# An Antibody Fv Against an Escherichia coli Autotransporter

A lysine sat in a loop of this Escherichia coli autotransporter, with a tyrosine and glutamates nearby and, on the neighboring strands, a leucine, an isoleucine and a histidine. An antibody Fv was varied against this mixed surface, one substitution at a time. Every structure and effect on binding described here was computed, and none was measured.

Target sequence: MATALYSPIALASTVEYGETVDGVVLEKDIQLVYGTANNTKINPGGEQHIKEFGVSSNTEIKGGYQYIEMNGTAEYSVLNDGYQIVQMGGAANQTTLNNGVLQVYGAANDPTIKGGRLIVEKDGITVLAAIEKGGLLEVKEGD

Starting Fv: VH: EVQLQQSGPELVQPGASVKISCKTSGYPNTKYYIHWVKQSHGKSLEWIGGIYSANDKTSYKQSFKDKATLTVDKSSSTAYMELNSLTSEDSAVYYCATYSKNYWGQGTLVTVSA VL: DILLTQSPAILSVSPGERVSFSCRASQSIGHFLHWFQQRINGSPRLLIEYALVPRSGIPSRFSGSGSGTDFTLTINSVESEDIADYYCQQTTQLPLTFGSGTKLEIK

Predicted structure:
């Protein structure tokens, strides 16, 4: 059987420059954040894309994806399942990883790893990572 | 509002080099990424590469690695693309664009003629 | 490299008609496909992100759909200002690639 590579996206929204949204729940939805998104919850099938100069704060990832793009920033995210993907030039500050995968091509600053996997990709950086019992750090050789 | 202002059209001889500028304004900070795109007359868009101003890291499409050189002058908020060893196949409009491609420069026409 | 094939090369329609533009990827790209409009002598303009998300300021008559390998841009009721070339672009991997484009003509 062919692998379904992506979940269908049912709804989409954009937080524009200068706008702020609070408490959005993503279920098979996509949120593009050019502005500010506070307290977003990402359920399975949901995606949050933090665009250039966008900021998310206190996002809970419960089985979906948070992508942090060039010059985007996520603050105080909690990853309980699913993925936080920090792309080149993106930054994740003070993420708590309880389960799931934190994958870093950009920067992960001061993460707390209580479970799951922190994967530092080629040219990715993590600073002051606190790895507790149950967490796994994986660093991929790039050079 | 973010704006990208490109340098004016260039008429150059085969074998010469040209340097196209892309001045950015309206960004909330000094770190930005600029894509460069080629469009030959009546043809599709072709990604050349891009550069991140914070660390000067570049990415190039393989076919442009020996043709284009991307740089940034942070003090003037200006990205540059230099095209070397010009041939008639390099005649095109060249665009710069922001990372998300929400904002594009007006294009720079480069004409290479004998 | 990921090849994006757009068809047809030219669409000729009357004002008020519904028109659809096709883009097919050489491999699955999920929903990481974006649509651009380029009017004559103009720069490309981002219309639709991630297959289905219109940019701010894009008329509501524009919509996008699809995932995986097959994508569609639709104009529900074509207007004269929609005369342009339309391009799809993928962002799943470098090099970034664009489709060959579809020219929209109004008759």
């Amino acid at each position: 059987m062919a692998t379904a590579l992506y979940s269908p996206i049912a709804l989409a929204s954009t937080v524009e420059y200068g706008e702020t949204v609070d408490g959005v729940v993503l279920e098979k939805d996509i949120q593009l954040v050019y502005g500010t998104a506070n307290n977003t919850k990402i359920n399975p099938g949901g995606e949050q894309h933090i665009k250039e100069f966008g900021v998310s704060s206190n996002t809970e990832i419960k089985g979906g994806y948070q992508y942090i793009e060039m010059n985007g920033t996520a603050e105080y995210s909690v990853l309980n399942d699913g993925y936080q993907i920090v792309q080149m030039g993106g930054a994740a500050n003070q993420t708590t990883l309880n389960n799931g995968v934190l994958q870093v091509y950009g920067a992960a600053n001061d993460p707390t790893i209580k479970g799951g996997r922190l994967i530092v990709e080629k040219d990715g950086i993590t600073v002051l990572a606190a790895i507790e019992k149950g967490g796994l750090l994986e660093v991929k050789e790039g050079d | 509002e973010v704006q990208l202002q490109q340098s004016g059209p260039e008429l150059v001889q085969p074998g010469a080099s040209v340097k196209i500028s892309c001045k950015t304004s309206g960004y909330p900070n000094t770190k930005y990424y600029i894509h460069w795109v080629k469009q030959s007359h009546g043809k599709s868009l072709e990604w050349i590469g891009g550069i991140y101003s914070a660390n000067d890291k570049t990415s190039y499409k393989q076919s442009f690695k020996d043709k284009a050189t991307l740089t940034v002058d942070k003090s003037s908020s200006t990205a540059y693309m230099e095209l070397n060893s010009l041939t008639s196949e390099d005649s095109a409009v060249y665009y710069c664009a922001t990372y998300s491609k929400n904002y594009w420069g007006q294009g720079t026409l480069v004409t290479v003629s004998a | 490299d990921i090849l994006l094939t757009q068809s047809p090369a030219i669409l000729s329609v009357s004002p008020g008609e519904r028109v659809s533009f096709s883009c097919r990827a050489s491999q699955s790209i999920g929903h990481f496909l974006h649509w651009f409009q380029q009017r004559i002598n103009g720069s490309p303009r981002l219309l639709i992100e991630y297959a289905l998300v219109p940019r701010s300021g894009i008329p509501s008559r524009f919509s996008g759909s699809g995932s995986g390998t097959d994508f569609t841009l639709t104009i529900n009721s074509v207007e004269s200002e929609d005369i342009a070339d339309y391009y799809c672009q993928q962002t799943t991997q470098l090099p970034l690639t664009f489709g060959s484009g579809t020219k929209l003509e109004i008759k």

Numbering runs sequentially along each chain. Antibody residues are marked VH or VL, and unmarked residues belong to the target. Each design was compared with the baseline, the best design up to that point, initially the starting Fv.

## 1. VL G30V

VL Gly30, in CDR-L1, had no stable contact with the target. Valine left predicted binding essentially unchanged, and the baseline stood. The added side chain found no lasting partner either.

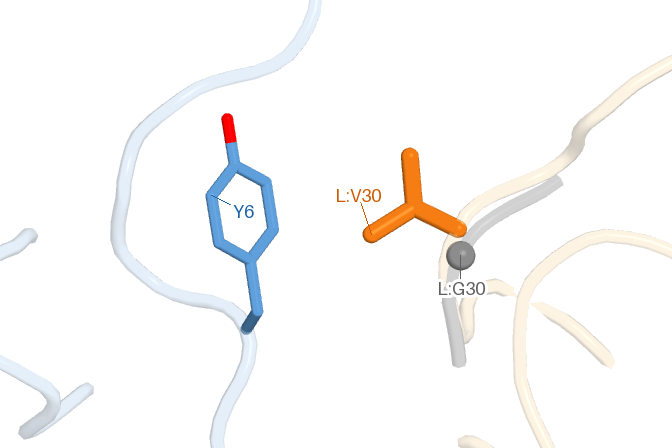
VL G30V near Tyr6, with the old side chain gray, the new one orange and target residues blue. Here and below, any dashes link polar atoms that lie close in one sampled model; the text counts only contacts that most of the models share.

## 2. VL E49D

The framework residue VL Glu49 lay against Leu32, hydrogen-bonded to Tyr34 and formed a salt bridge with Lys51. With aspartate, the design underperformed severely in silico. The salt bridge and Leu32 contact survived, but the hydrogen bond did not. A carboxylate shorter by one methylene apparently could not serve both polar partners.

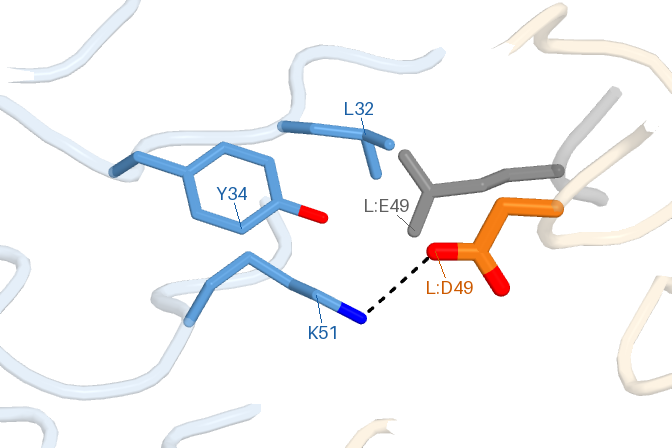
VL E49D with Leu32, Tyr34 and Lys51.

## 3. VH N102D

VH Asn102, in CDR-H3, only grazed Tyr17 and Tyr34. The aspartate design was predicted to bind worse. Its contacts were equally faint and did not explain the loss, although an unpaired charge at the interface may have been costly.

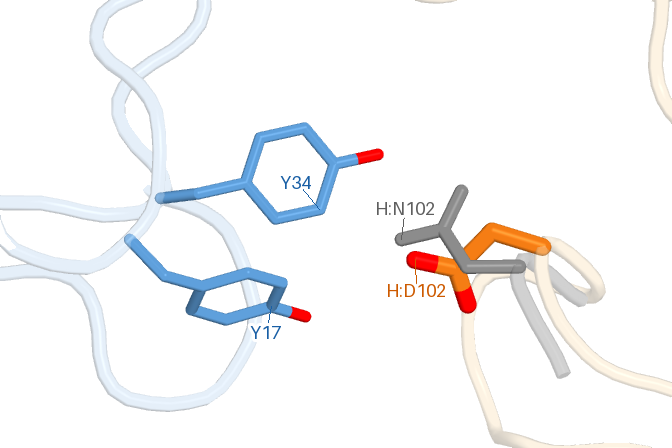
VH N102D with Tyr17 and Tyr34.

## 4. VL E49G

Glycine removed the side chain through which VL Glu49 met Leu32, Tyr34 and Lys51. By the model, this design was far less likely to bind. No reliable pose emerged, plausibly because both the carboxylate and its supporting carbon chain were gone.

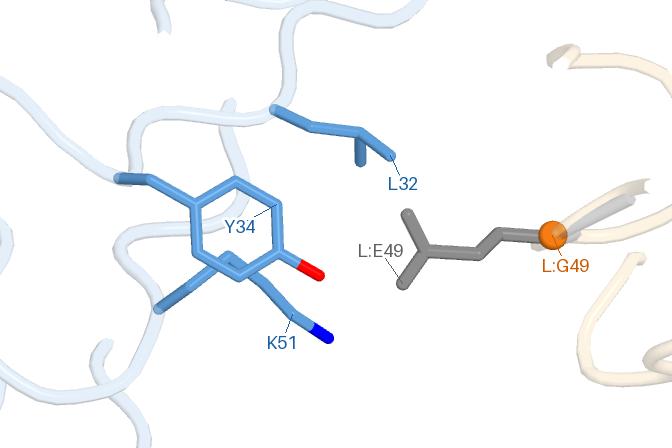
VL E49G laid onto the baseline pose, with Leu32, Tyr34 and Lys51.

## 5. VL T92W

VL Thr92, in CDR-L3, made no persistent target contact. Tryptophan performed about as well in silico and was not retained. Even this large ring stayed unengaged, and new contacts of VL Leu52 and VL Val53 with Ile30 brought no evident benefit.

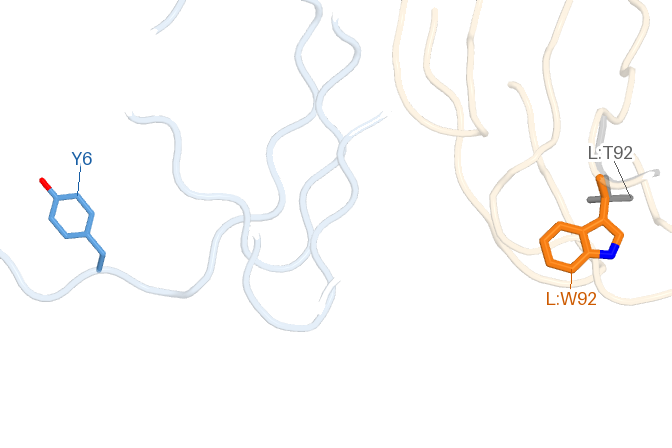
VL T92W near Tyr6.

## 6. VL F32Y

VL Phe32, in CDR-L1, rested against the strand residues His49 and Tyr67. Predicted binding held level with tyrosine, so phenylalanine stayed. The new residue hydrogen-bonded to Glu47 but gave up the ring packing, while VH Tyr52 shifted from Asn71 toward Met88. Gains and losses seemed to cancel.

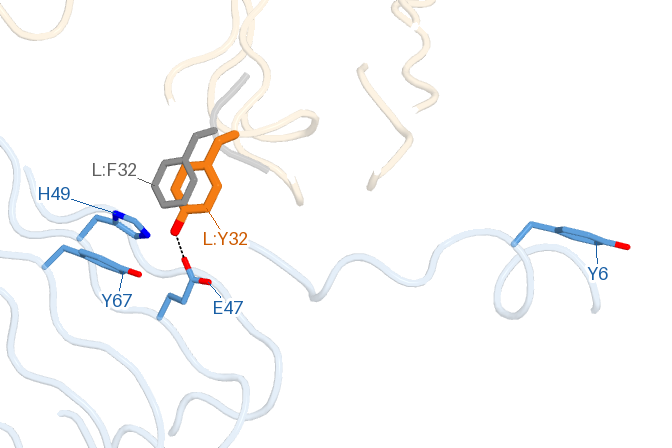
VL F32Y with Tyr6, Glu47, His49 and Tyr67.

## 7. VL E49R

Arginine reversed the charge of VL Glu49, the partner of Leu32, Tyr34 and Lys51. The design was predicted to bind much worse, and the model could not place it with confidence. A long cation facing Lys51 would probably replace attraction with repulsion.

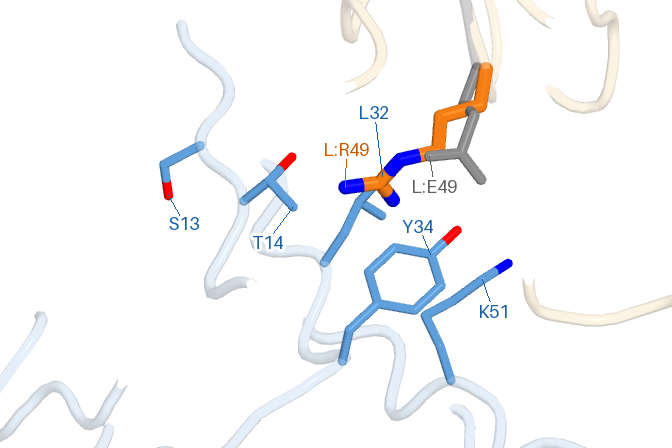
VL E49R laid onto the baseline pose, with Ser13, Thr14, Leu32, Tyr34 and Lys51.

## 8. VL R55V

VL Arg55, in CDR-L2, formed a salt bridge with Glu16 and leaned on Tyr34. Valine underperformed the baseline in silico. It held neither contact, presumably lacking both the charge for the glutamate and the reach for the aromatic ring.

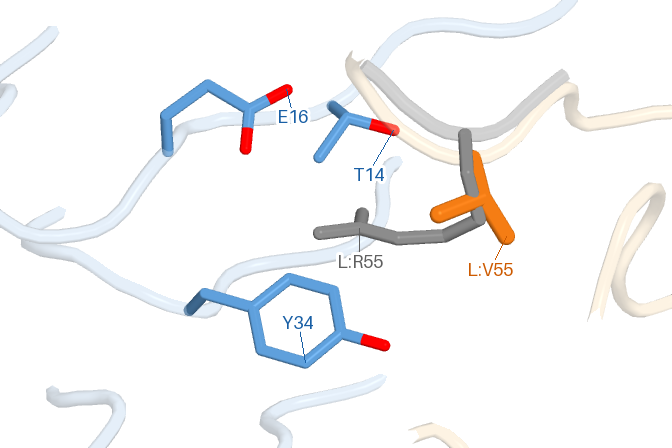
VL R55V with Thr14, Glu16 and Tyr34.

## 9. VL Y50W

VL Tyr50, in CDR-L2, packed against Leu32 and His49 and hydrogen-bonded to His49, Lys51 and Glu69. Tryptophan made binding far less likely, by the model. The indole kept the packing and reached Ile30, but the hydrogen bonds disappeared and VL Phe32 lost contact with His49. The larger ring may have crowded its neighbor out of position.

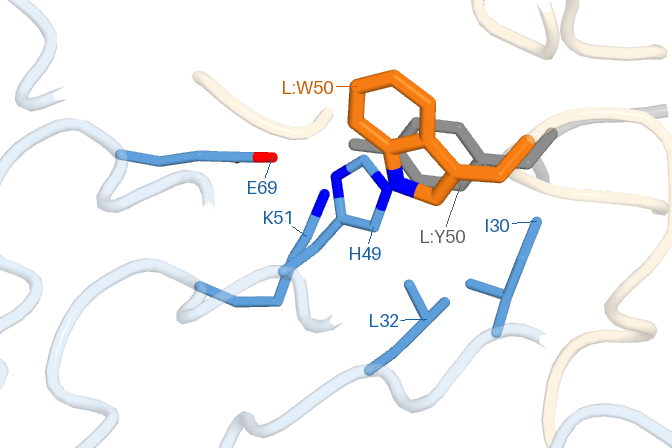
VL Y50W with Ile30, Leu32, His49, Lys51 and Glu69.

## 10. VL Y50F

Phenylalanine removed only the hydroxyl of VL Tyr50, whose ring met Leu32 and His49 and whose polar partners were His49, Lys51 and Glu69. This design outperformed the baseline in silico and replaced it. The ring packing persisted without the hydrogen bonds, and VL Val53 gained contact with Ile30. Those bonds may not have repaid the cost of stripping water from the hydroxyl and nearby charges. Their loss was therefore an unlikely explanation for the tryptophan result, which pointed instead to bulk.

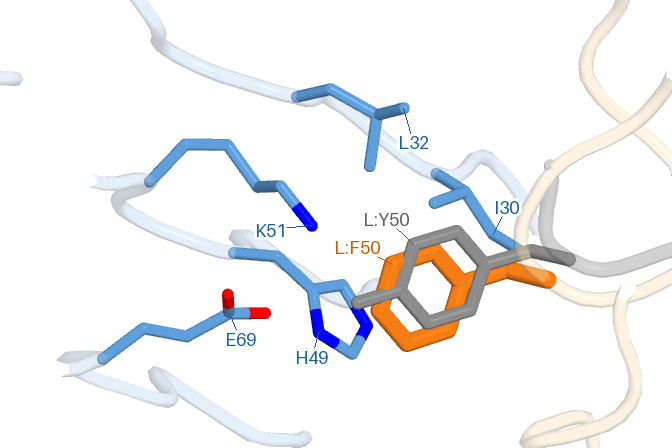
VL Y50F with Ile30, Leu32, His49, Lys51 and Glu69.

## 11. VH S100Q

VH Ser100, in CDR-H3, lightly brushed Tyr34, Lys51 and Glu69. Glutamine was predicted to bind worse than the new baseline. It hydrogen-bonded to Lys51 and Glu69 and pressed against Lys51 and Glu52, while VH Asn102 lost a hydrogen bond that it had made to Tyr34 in this baseline. The longer side chain probably won its contacts by disturbing a tight polar junction.

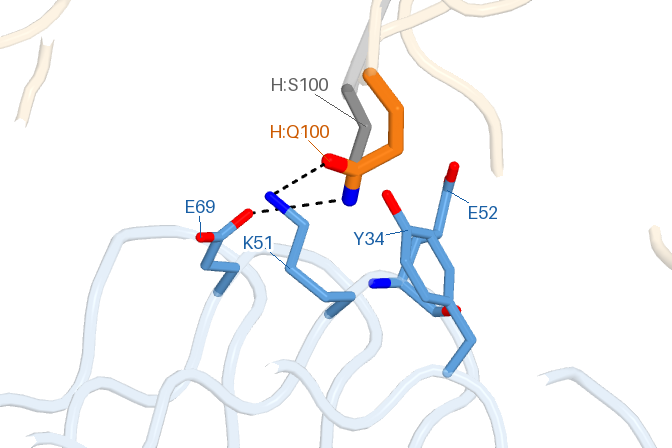
VH S100Q with Tyr34, Lys51, Glu52 and Glu69.

## 12. VL F32R

Arginine replaced the ring of VL Phe32 that lay against His49 and Tyr67. The model rated this design less likely to bind. Arginine merely skimmed those residues and Gln87, and the bond between VH Asn102 and Tyr34 was again lost. Unlike tyrosine, the flexible cation seemed to offer no hydrogen bond in return for the lost packing.

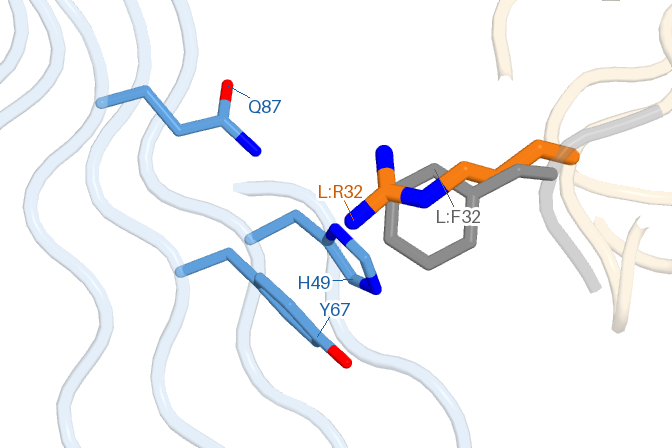
VL F32R with His49, Tyr67 and Gln87.

## 13. VL E49I

Isoleucine put a branched hydrocarbon where VL Glu49 had joined Leu32, Tyr34 and Lys51. Predicted binding was far worse, with no dependable pose. A nonpolar group might suit Leu32, but could satisfy neither polar partner. Together, the variants here suggested a need for both the charge and the length of glutamate.

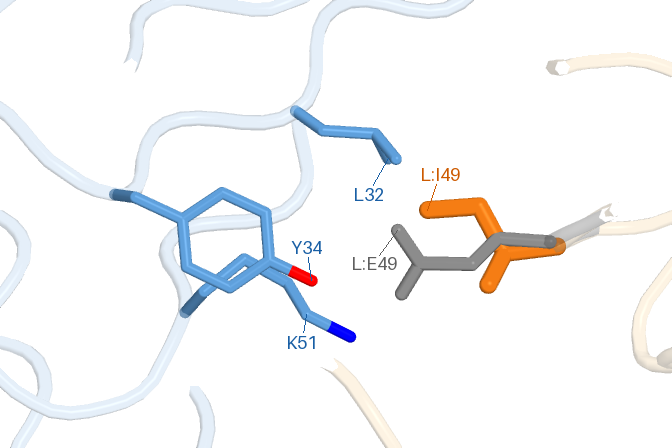
VL E49I laid onto the baseline pose, with Leu32, Tyr34 and Lys51.

## 14. VH Y99H

VH Tyr99, in CDR-H3, lay against Glu69 and Met70 and hydrogen-bonded to Gln87. Histidine roughly matched the baseline in silico and was not carried forward. It preserved the packing and hydrogen-bonded to Glu69 instead, suggesting that either polar ring could fill the role.

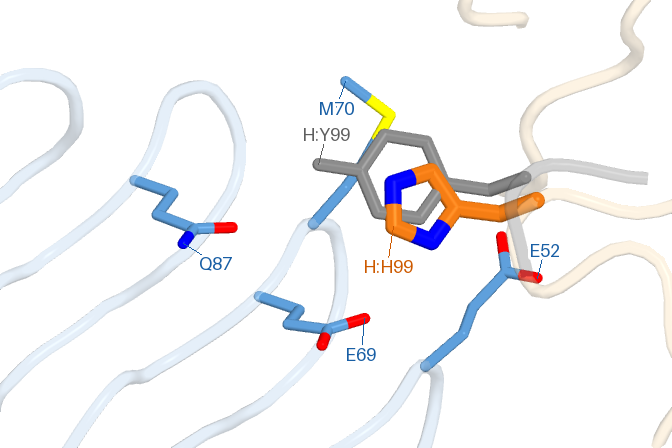
VH Y99H with Glu52, Glu69, Met70 and Gln87.

## 15. VH Y52N

VH Tyr52, in CDR-H2, contacted Met70, Asn71 and Gly89, with a hydrogen bond to Asn71. The asparagine design was predicted to bind better and became the baseline.

Asparagine scarcely reached Met70 and Asn71. Also lost were the backbone hydrogen bond from VH Lys31 to Asn71, the salt bridge from VH Lys57 to Asp123 and the hydrogen bond from VH Asn102 to Tyr34. In exchange, VH Tyr27 and VH Pro28 met Tyr17, and VH Tyr32 met Phe53. Removing the bulky ring may have let CDR-H1 settle onto these aromatic residues.

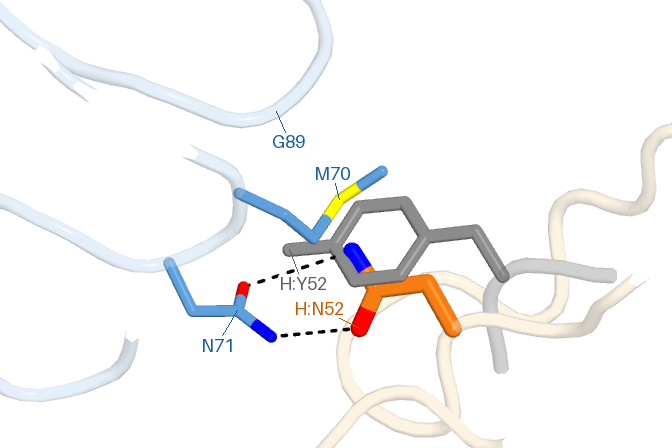
VH Y52N with Met70, Asn71 and Gly89.

## 16. VH S100K

VH Ser100, now resting against Tyr34, was exchanged for lysine. The design underperformed by a wide margin in silico and yielded no trustworthy pose. As with glutamine, length was a likely problem, perhaps compounded by a positive charge close to Lys51.

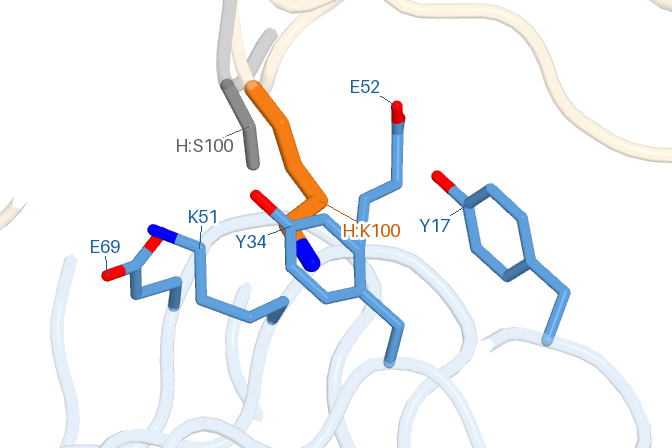
VH S100K laid onto the baseline pose, with Tyr17, Tyr34, Lys51, Glu52 and Glu69.

## 17. VH Y33I

VH Tyr33, in CDR-H1, lay against Met70 and made a backbone hydrogen bond to Glu52. With isoleucine, binding became much less likely by the model, and the pose was uncertain. Isoleucine could in principle make the same backbone bond, so the loss more probably reflected the missing flat ring or a loop distorted by branching.

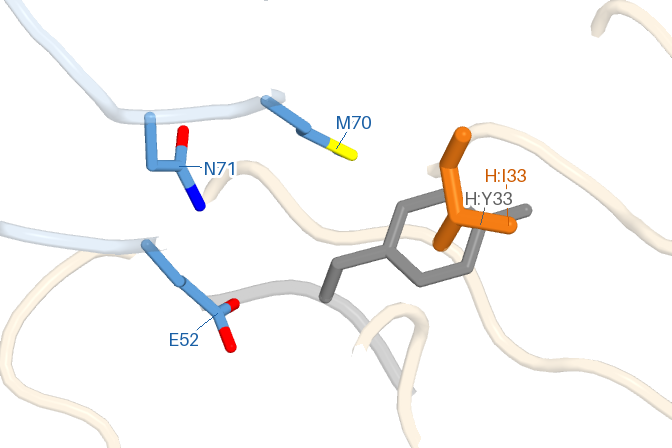
VH Y33I with Glu52, Met70 and Asn71.

## What the target wants from a binder

The best design carried VL Y50F and VH Y52N. It was predicted to bind far better than the starting Fv, with a confidently modelled interface.

Final Fv: VH: EVQLQQSGPELVQPGASVKISCKTSGYPNTKYYIHWVKQSHGKSLEWIGGINSANDKTSYKQSFKDKATLTVDKSSSTAYMELNSLTSEDSAVYYCATYSKNYWGQGTLVTVSA VL: DILLTQSPAILSVSPGERVSFSCRASQSIGHFLHWFQQRINGSPRLLIEFALVPRSGIPSRFSGSGSGTDFTLTINSVESEDIADYYCQQTTQLPLTFGSGTKLEIK

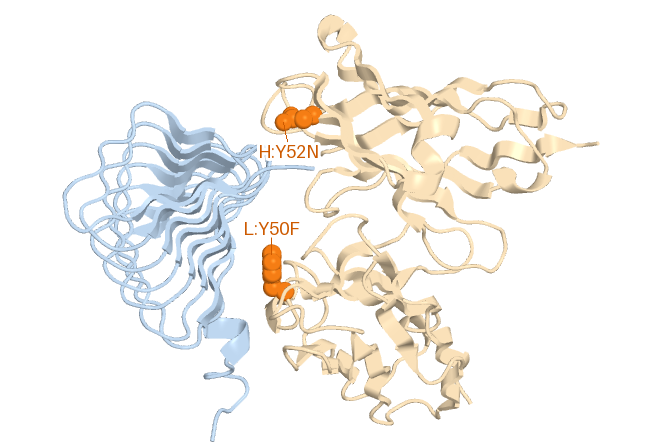
The final complex, with the target pale blue, the Fv pale orange and the substituted side chains as orange spheres.

On the light chain, the predictions favored glutamate at VL 49, spanning Tyr34 and Lys51, and arginine at VL 55, paired with Glu16. Leu32 and His49 suited phenylalanine at VL 50, with neither a hydroxyl nor a larger ring. VL 32 accepted phenylalanine or tyrosine, while VL 30 and VL 92 gained nothing from the larger side chains tried.

On the heavy chain, they favored tyrosine at VH 33 and tyrosine or histidine at VH 99, both against Met70. Small, neutral residues were preferred at VH 100 and VH 102 beside Tyr34, as was asparagine at VH 52, with CDR-H1 resting on Tyr17 and Phe53.

The model disfavored shortening, neutralizing or reversing the acid facing Lys51, lengthening VH 100, and trading the rings at VL 32 or VH 33 for nonaromatic side chains. Across the site, a good fit appeared to matter more than additional hydrogen bonds.